Engineer: The target is acyl-homoserine-lactone synthase from Aliivibrio fischeri, and the binder is a 63-residue minibinder.

Target sequence: MAVMIKKSDFLGIPSEEYRGILSLRYQVFKRRLEWDLVSEDNLESDEYDNSNAEYIYACDDAEEVNGCWRLLPTTGDYMLKTVFPELLGDQVAPRDPNIVELSRFAVGKNSSKINNSASEITMKLFQAIYKHAVSQGITEYVTVTSIAIERFLKRIKVPCHRIGDKEIHLLGNTRSVVLSMPINDQFRKAVSN

Starting binder: MTFKEKVIDFIKKGDNEELEKYYDKHPKEIQKLFDDVFEDSSDEELLELLDEAFELVVDLGIF

Backbone model:
Amino acid sequence: MAVMIKKSDFLGIPSEEYRGILSLRYQVFKRRLEWDLVSEDNLESDEYDNSNAEYIYACDDAEEVNGCWRLLPTTGDYMLKTVFPELLGDQVAPRDPNIVELSRFAVGKNSSKINNSASEITMKLFQAIYKHAVSQGITEYVTVTSIAIERFLKRIKVPCHRIGDKEIHLLGNTRSVVLSMPINDQFRKAVSN
Amino acid sequence: MTFKEKVIDFIKKGDNEELEKYYDKHPKEIQKLFDDVFEDSSDEELLELLDEAFELVVDLGIF
Repeated sequence: MAVMIKKSDFLGIPSEEYRGILSLRYQVFKRRLEWDLVSEDNLESDEYDNSNAEYIYACDDAEEVNGCWRLLPTTGDYMLKTVFPELLGDQVAPRDPNIVELSRFAVGKNSSKINNSASEITMKLFQAIYKHAVSQGITEYVTVTSIAIERFLKRIKVPCHRIGDKEIHLLGNTRSVVLSMPINDQFRKAVSN
Repeated sequence: MTFKEKVIDFIKKGDNEELEKYYDKHPKEIQKLFDDVFEDSSDEELLELLDEAFELVVDLGIF
């Protein structure tokens, strides 16, 4: 069973693929912690799943989603600005059509039962956000993420650096930072191959 | 063996099934263990082992 990388916006995404994304998010974030999740039929969504959202995701022939990203424009409301503004310190939240927030990254562990491994799907998803950025004129991504993900980005050589107050913040039980991920030649090299 | 030693032993052996069972039972404790190592460790071998385990079994998501 082959896995394809797809891109859809909130208004145009097929219902079964959207449900697949929300199901994967439920499974991933339920395993982390069941914080204030409103879950109906084992689906996780929030107020940022709206007409401003885009999704890049790995989908198989059965329309099962094995990995996903959510992309939010910084010209509207996004999670760093409205949920986690304390991480900014004295920095003003980015508001720029060329800067997009990444959120809700998740990769399903069942991917080992298909032609693509979890690591292969992860790298395809990073390649996909790079290609998306080049096509749209995006110059950087921003994200609120764990120090574990920061470590991972550095090991795969995706360019990233801390912004905001650059301190580690405990968000729930997750040690978190704000990262900028510039779209540059290093990023291209990291996701090529 | 301590909890940490058990988790690291599962990772070293590649026993992903047991590691997933431990993660299901103790998600916060395993999260803390990974965060502690990633924040403070100079042990490159341990970091490499945890990087592999992170990708396979630990879903430390992006908010």

How does the binder sit?

Analyst: Every structure and outcome here is computed, with nothing measured in a lab. The binder's tail forms a short strand whose backbone pairs with target R104. There, binder I62 lies against target W69, F105, T145 and I149, and binder F63 against target W35, F84, V144, L171 and T174. From the binder's helices, F38 and F54 cover the area around target A148. Binder D36 and E39 form salt bridges with target R175, binder D51 with target R151 and R155, and binder E20 with target K109.

Engineer: With that as the baseline, what do the binder substitutions E44V and D51Y do?

Analyst: They are predicted to impair binding, and the binder has no reliable placement. E44 has no lasting target contact to lose, whereas tyrosine at 51 removes the charge that pairs with target R151 and R155. That makes D51Y the likelier cause, though it is not isolated.

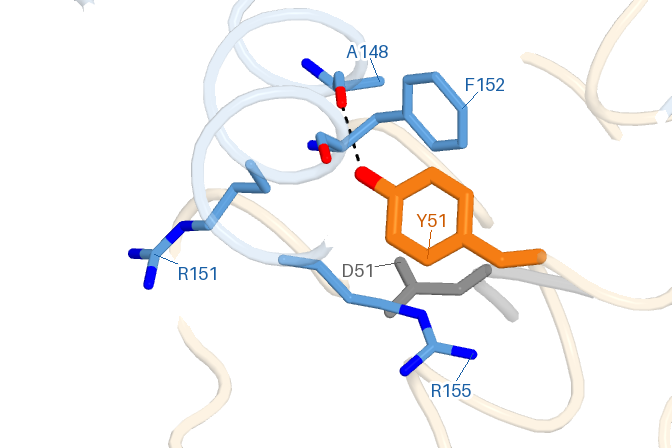
Binder D51Y beside target R151, F152 and R155, with the old side chain gray, the new one orange and target residues blue. Here and below, any dashes link polar atoms that lie close in one sampled model; the text follows the consensus of the predictions, so the two can differ.

Engineer: What about E20K, D35N and G61A?

Analyst: Predicted binding is much stronger, and all three enter the baseline. Glycine 61 only grazes the target, while alanine rests its methyl on target F29 and W35. N35 stays against target I147 and gains a hydrogen bond to the A148 backbone. K20 gives up the salt bridge to target K109, but binder D24 gains one to target R32. Better packing and hydrogen bonding may both contribute.

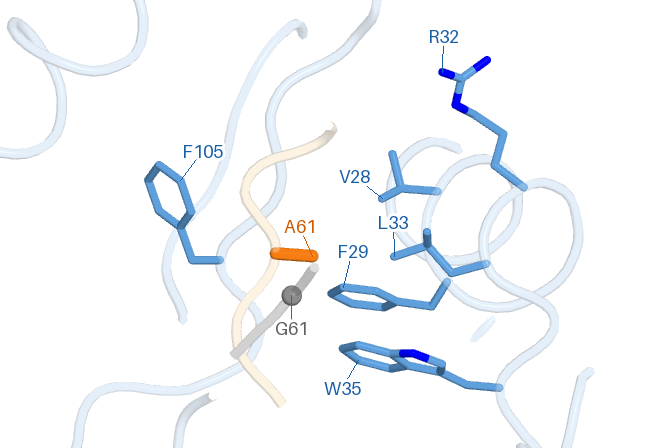
Binder G61A near target F29, W35 and F105.

Engineer: How do L56K and I62M fare?

Analyst: The design is predicted to bind more tightly and becomes the baseline. M62 keeps isoleucine's packing partners and backbone bonds, K56 merely brushes target K109 and I114, and binder K28 now meets target L33. Flexible methionine may fit the pocket more comfortably, but the contacts do not really explain the gain.

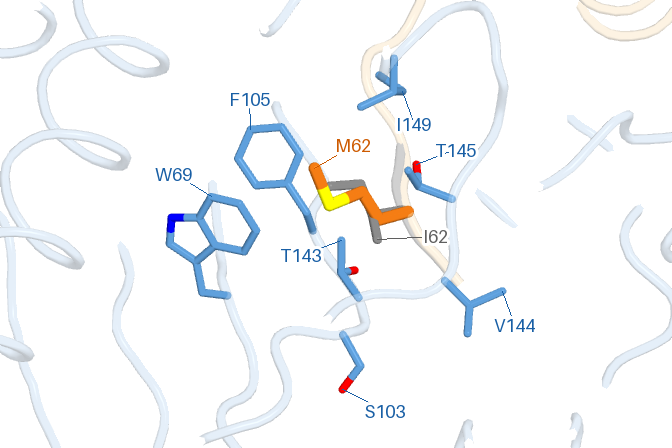
Binder I62M among target W69, F105, T145 and I149.

Engineer: And a trial of N35Y, L60E and F63L?

Analyst: Predicted binding is much weaker, so the baseline stays. E60 gains a salt bridge to target K109, but brings charge onto a hydrophobic patch and loses leucine's contact with target T122 and F152. L63 no longer reaches target T174, and Y35 loses the bond to target A148. Any of these could be costly.

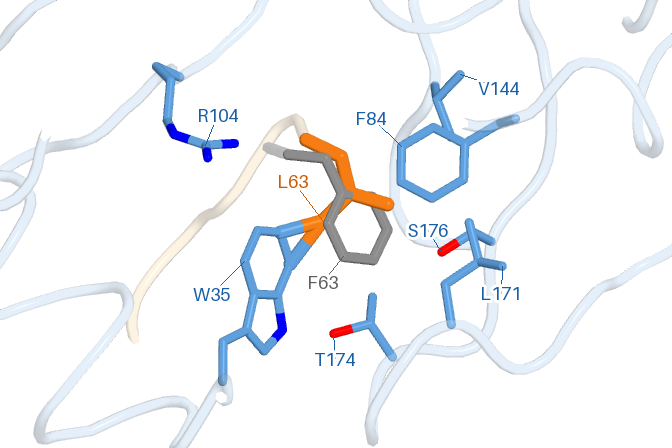
Binder F63L among target W35, F84, L171 and T174.

Engineer: What happens with D59E, A61W and F63I?

Analyst: They are predicted to impair binding severely. E59 keeps the salt bridge to target R32, but I63 loses target L171 and T174. W61 touches more of the target than alanine does, yet binder M62 comes away from target I149. Perhaps the tryptophan displaces the strand while isoleucine underfills its pocket.

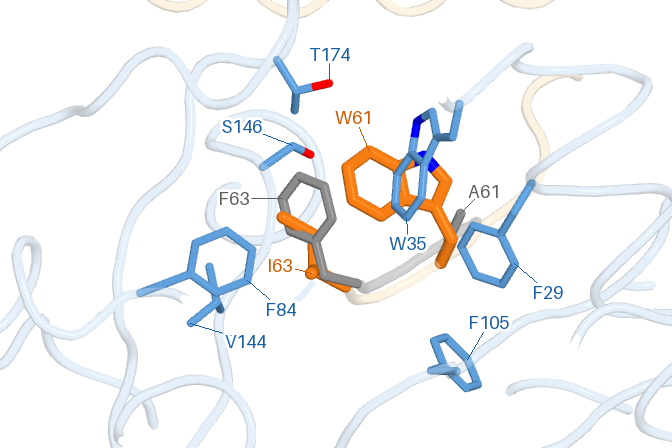
Binder F63I and A61W near target F29, W35, F84 and T174.

Engineer: What do F38Y and L60Y give?

Analyst: This design is predicted to bind more weakly. Y38 keeps its neighbours and adds target I147. Y60 holds target I149 and F152 but trades F105 and T122 for A148, and binder D24 loses its salt bridge to target R32. The larger ring at 60 may be poorly seated in this sequence.

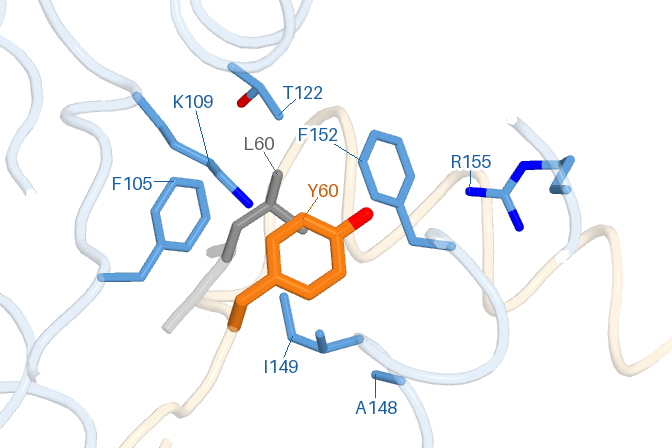
Binder L60Y near target F105, T122, I149 and F152.

Engineer: How about E17I, D51F and V57W?

Analyst: Predicted binding is far weaker, with no dependable binding arrangement. In the baseline, E17 rests on target I114, V57 hardly reaches the target, and D51 forms a salt bridge with target R151. Losing that acid is again a plausible cause, though the bulk of W57 could also matter.

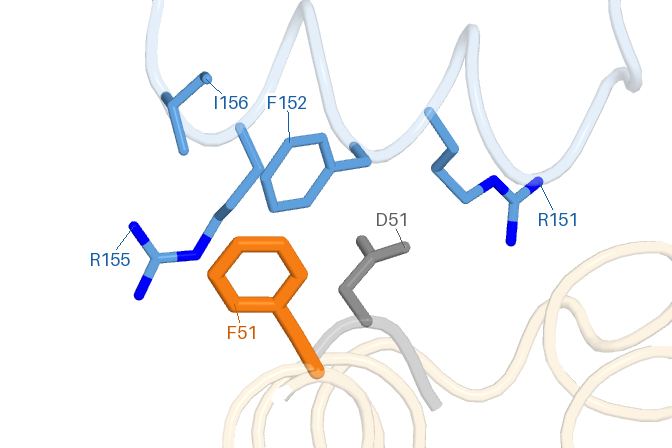
Binder D51F beside target R151, F152 and R155.

Engineer: What comes of N35Q, L60Y and M62F?

Analyst: Together they are predicted to impair binding. Y60 adds hydrogen bonds to target K109 and T122, and F62 adds packing against target R104 and T143. However, F62 loses methionine's backbone bond to target F105, and the longer Q35 leaves target A148 for N173 and R175. The new contacts apparently do not repay the lost ones.

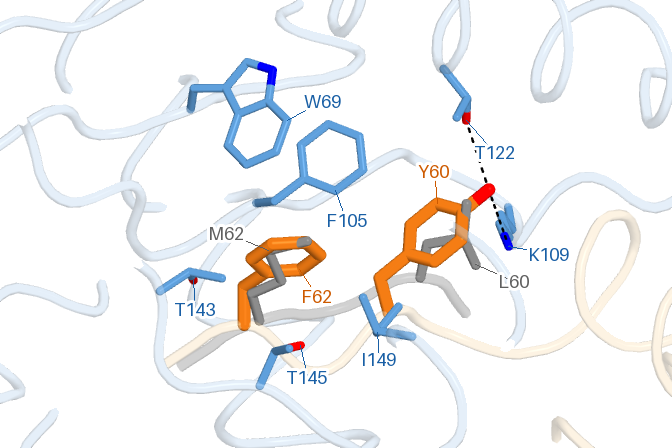
Binder M62F and L60Y near target W69, F105, K109 and T122.

Engineer: And F38Y, V58A and L60Y?

Analyst: They are predicted to improve binding, and all three join the baseline. Y60 keeps all of leucine's partners, adds target V107 and K109, and pairs its backbone with V107. Y38 adds target I147, and binder E44 gains a salt bridge to target R151. Only V58A separates this from the earlier F38Y and L60Y trial, so it makes the difference in this combination. A58 keeps valine's backbone bond to target K109, and its smaller side chain may let the loop seat Y60 better.

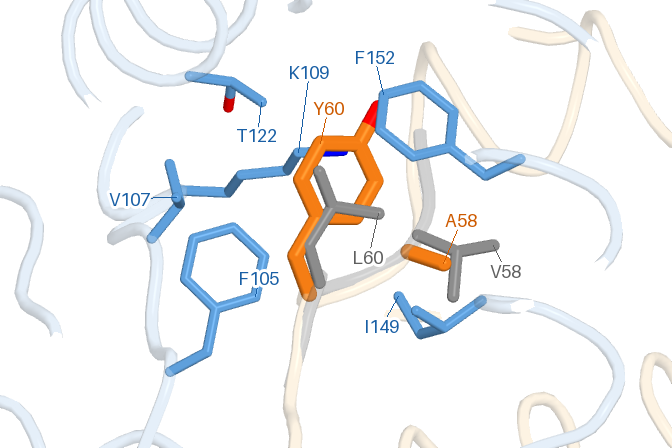
Binder L60Y and V58A near target F105, V107, K109 and F152.

Engineer: What is the effect of E44W, D59E and F63M?

Analyst: The design is predicted to bind much more weakly, and its position on the target becomes uncertain. W44 cannot keep the salt bridge to target R151, E59 lengthens the acid facing target R32, and M63 removes the ring lying against target W35 and F84. Without a trustworthy structure, their effects cannot be separated.

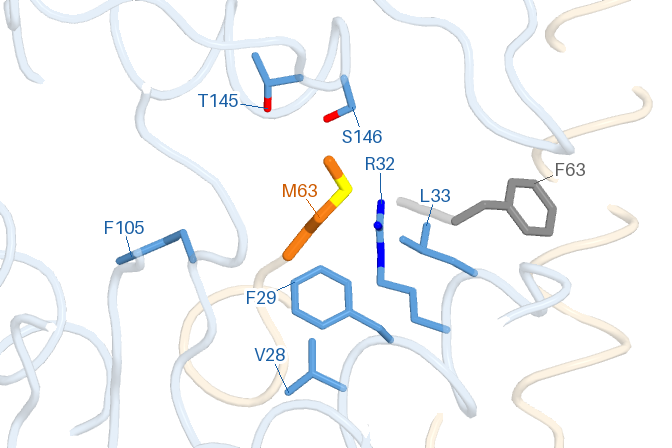
Binder F63M, with the old binder laid onto the new pose, near target F29, R32, L33 and F105.

Engineer: What about K20W, N35M and F63S?

Analyst: These substitutions are predicted to impair binding greatly. S63 retains backbone bonding to target R104 and V144 but loses W35, L171 and T174, as might be expected of a small polar group in a hydrophobic pocket. M35 loses the hydrogen bond to target A148, and W20 shifts from target K113 and I114 toward K109 and N110. The damage may be shared.

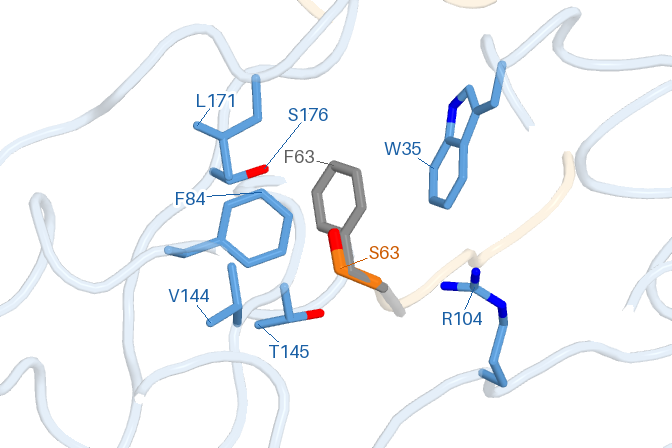
Binder F63S among target W35, F84, V144 and L171.

Engineer: How does a trial of D36Q, D59Y and Y60L go?

Analyst: Predicted binding is much weaker. Removing the acids at 36 and 59 breaks salt bridges to target R175 and R32, although Y59 still hydrogen-bonds to R32. L60 keeps only target I149 and F152, losing the backbone pairing with V107. Leucine serves in earlier baselines, so the lost charges probably bear some of the cost.

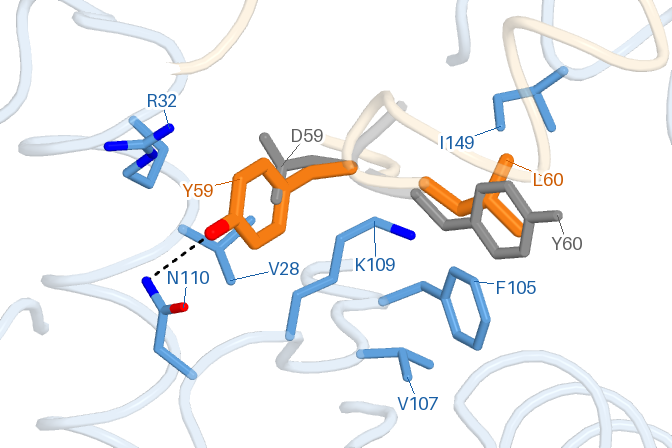
Binder Y60L and D59Y near target R32, F105, V107 and K109.

Engineer: And E17F, K28F and M62I?

Analyst: That design is predicted to bind more weakly. F17 finds no stable partner, and F28 keeps its packing but forfeits lysine's salt bridge to target E34. I62 preserves the backbone bonds yet loses target T143. This fits a preference for methionine's longer reach without isolating it.

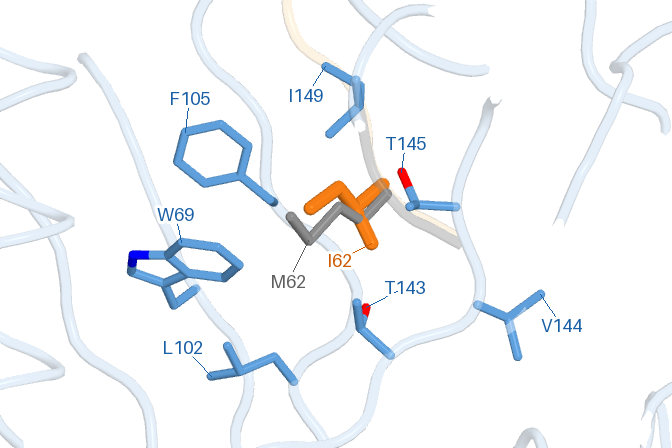
Binder M62I among target W69, F105, T143 and I149.

Engineer: What do Q31V, D51Y and D59Y do?

Analyst: They are predicted to impair binding sharply, leaving no convincing pose. In the baseline, Q31 lies against target L33, D51 pairs with target R151 and R155, and D59 with target R32. Removing both acids plausibly releases anchors on separate target helices.

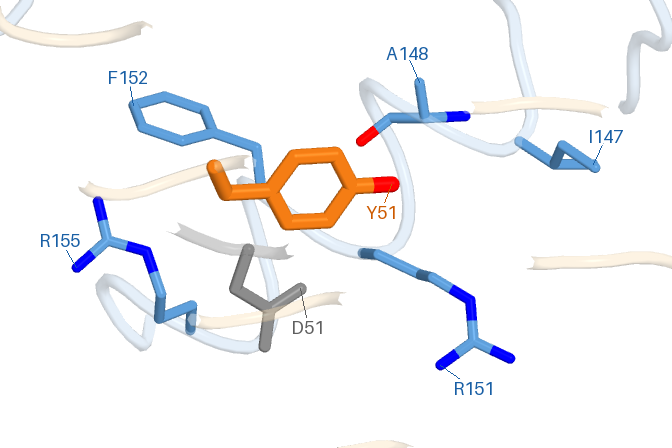
Binder D51Y beside target A148, R151 and R155.

Engineer: How do N35Y, D51E and K56F turn out?

Analyst: Predicted binding is far weaker. E51 preserves the salt bridges to target R151 and R155, though it no longer packs against R155. Y35 again loses the bond to target A148, F56 leaves target I114, and binder D24 loses its salt bridge to target R32. Keeping the charge at 51 is therefore not enough to protect this combination.

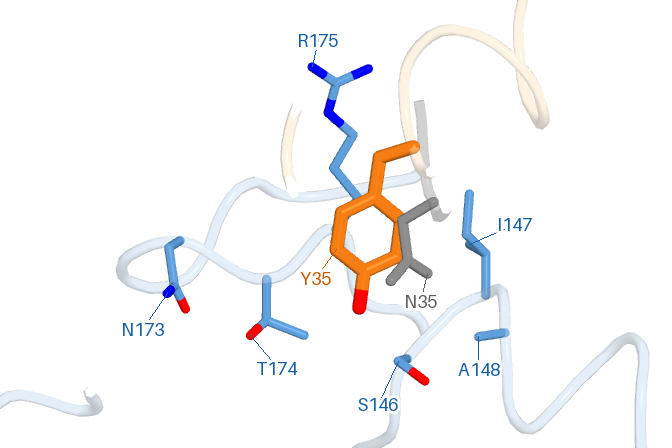
Binder N35Y near target I147, A148, T174 and R175.

Engineer: What happens with N35S, Y60F and M62K?

Analyst: The binder is predicted to bind much more weakly. K62 finds hydrogen bonds to target L102, T143 and V144, but loses target W69, I149 and the backbone pairing with R104. Burying a charge there is probably expensive. S35 also loses the bond to target A148, and F60 no longer touches target I149.

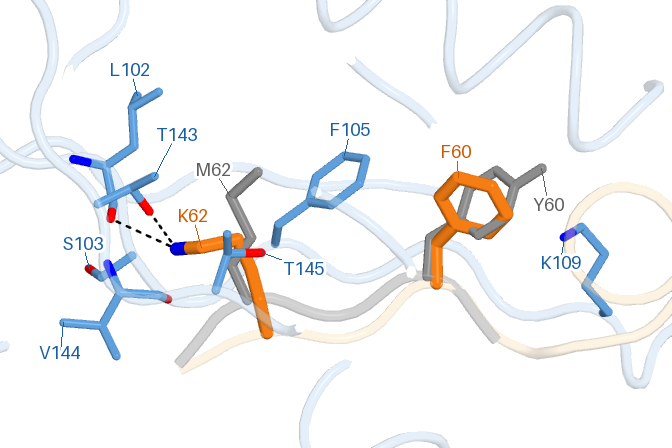
Binder M62K and Y60F near target L102, F105, T143 and V144.

Engineer: And Y60F, A61L and M62K?

Analyst: Predicted binding is far weaker, and the binder cannot be placed with confidence. Lysine again replaces the methionine that lies against target W69 and F105. Leucine may crowd alanine's spot at target F29 and W35, and F60 removes tyrosine's hydroxyl. With the strand changed at three adjacent positions, none can be singled out.

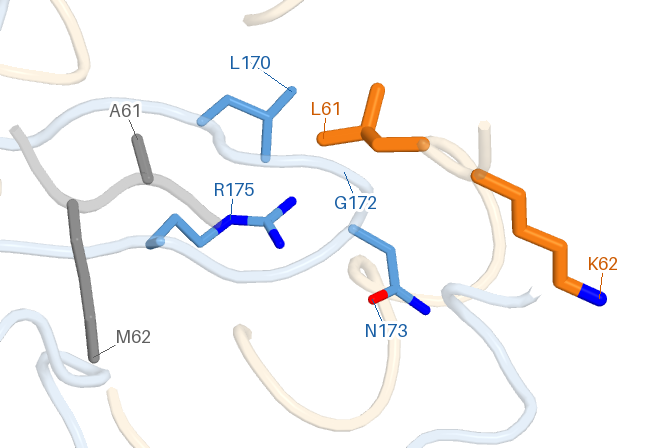
Binder M62K and A61L, with the old binder laid onto the new pose, near target L170, G172, N173 and R175.

Engineer: Which design is best overall?

Analyst: The one carrying E20K, D35N, F38Y, L56K, V58A, L60Y, G61A and I62M. It is predicted to bind far more tightly than the start, with a confidently modelled interface.

Final binder: MTFKEKVIDFIKKGDNEELKKYYDKHPKEIQKLFNDVYEDSSDEELLELLDEAFEKVADYAMF

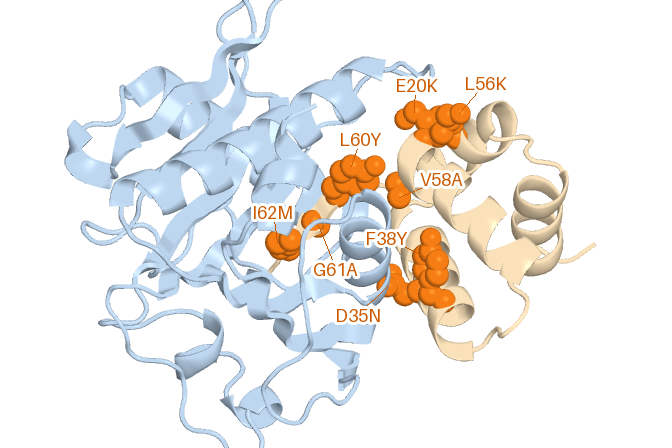
The whole final complex, with the target pale blue, the binder pale orange and side chains that differ from the start as orange spheres.

Engineer: What does this target want from a binder?

Analyst: The predictions favor a tail at binder positions 60 to 63 that pairs its backbone with target R104, F105, V107 and V144 while filling the hydrophobic pockets alongside. Tyrosine suits 60 when alanine sits at 58. Position 61 favors a small alanine against target F29 and W35, 62 a flexible, uncharged methionine by target W69, and 63 a phenylalanine spanning target W35, F84 and L171.

Around that strand, they favor asparagine at binder 35 to reach the target's A148 backbone, with aromatics at binder 38 and 54 over the same helix. Acids meet the target's arginines: binder D51 faces R151 and R155, binder D24 and D59 face R32, and binder D36 and E39 face R175.

Because the substitutions come in groups, most single-position preferences are inferences. Within that limit, the predictions argue against charge at binder 60 or 62, bulk at 35 or 61, smaller side chains at 63, and aromatics in place of the acids at 51 and 59.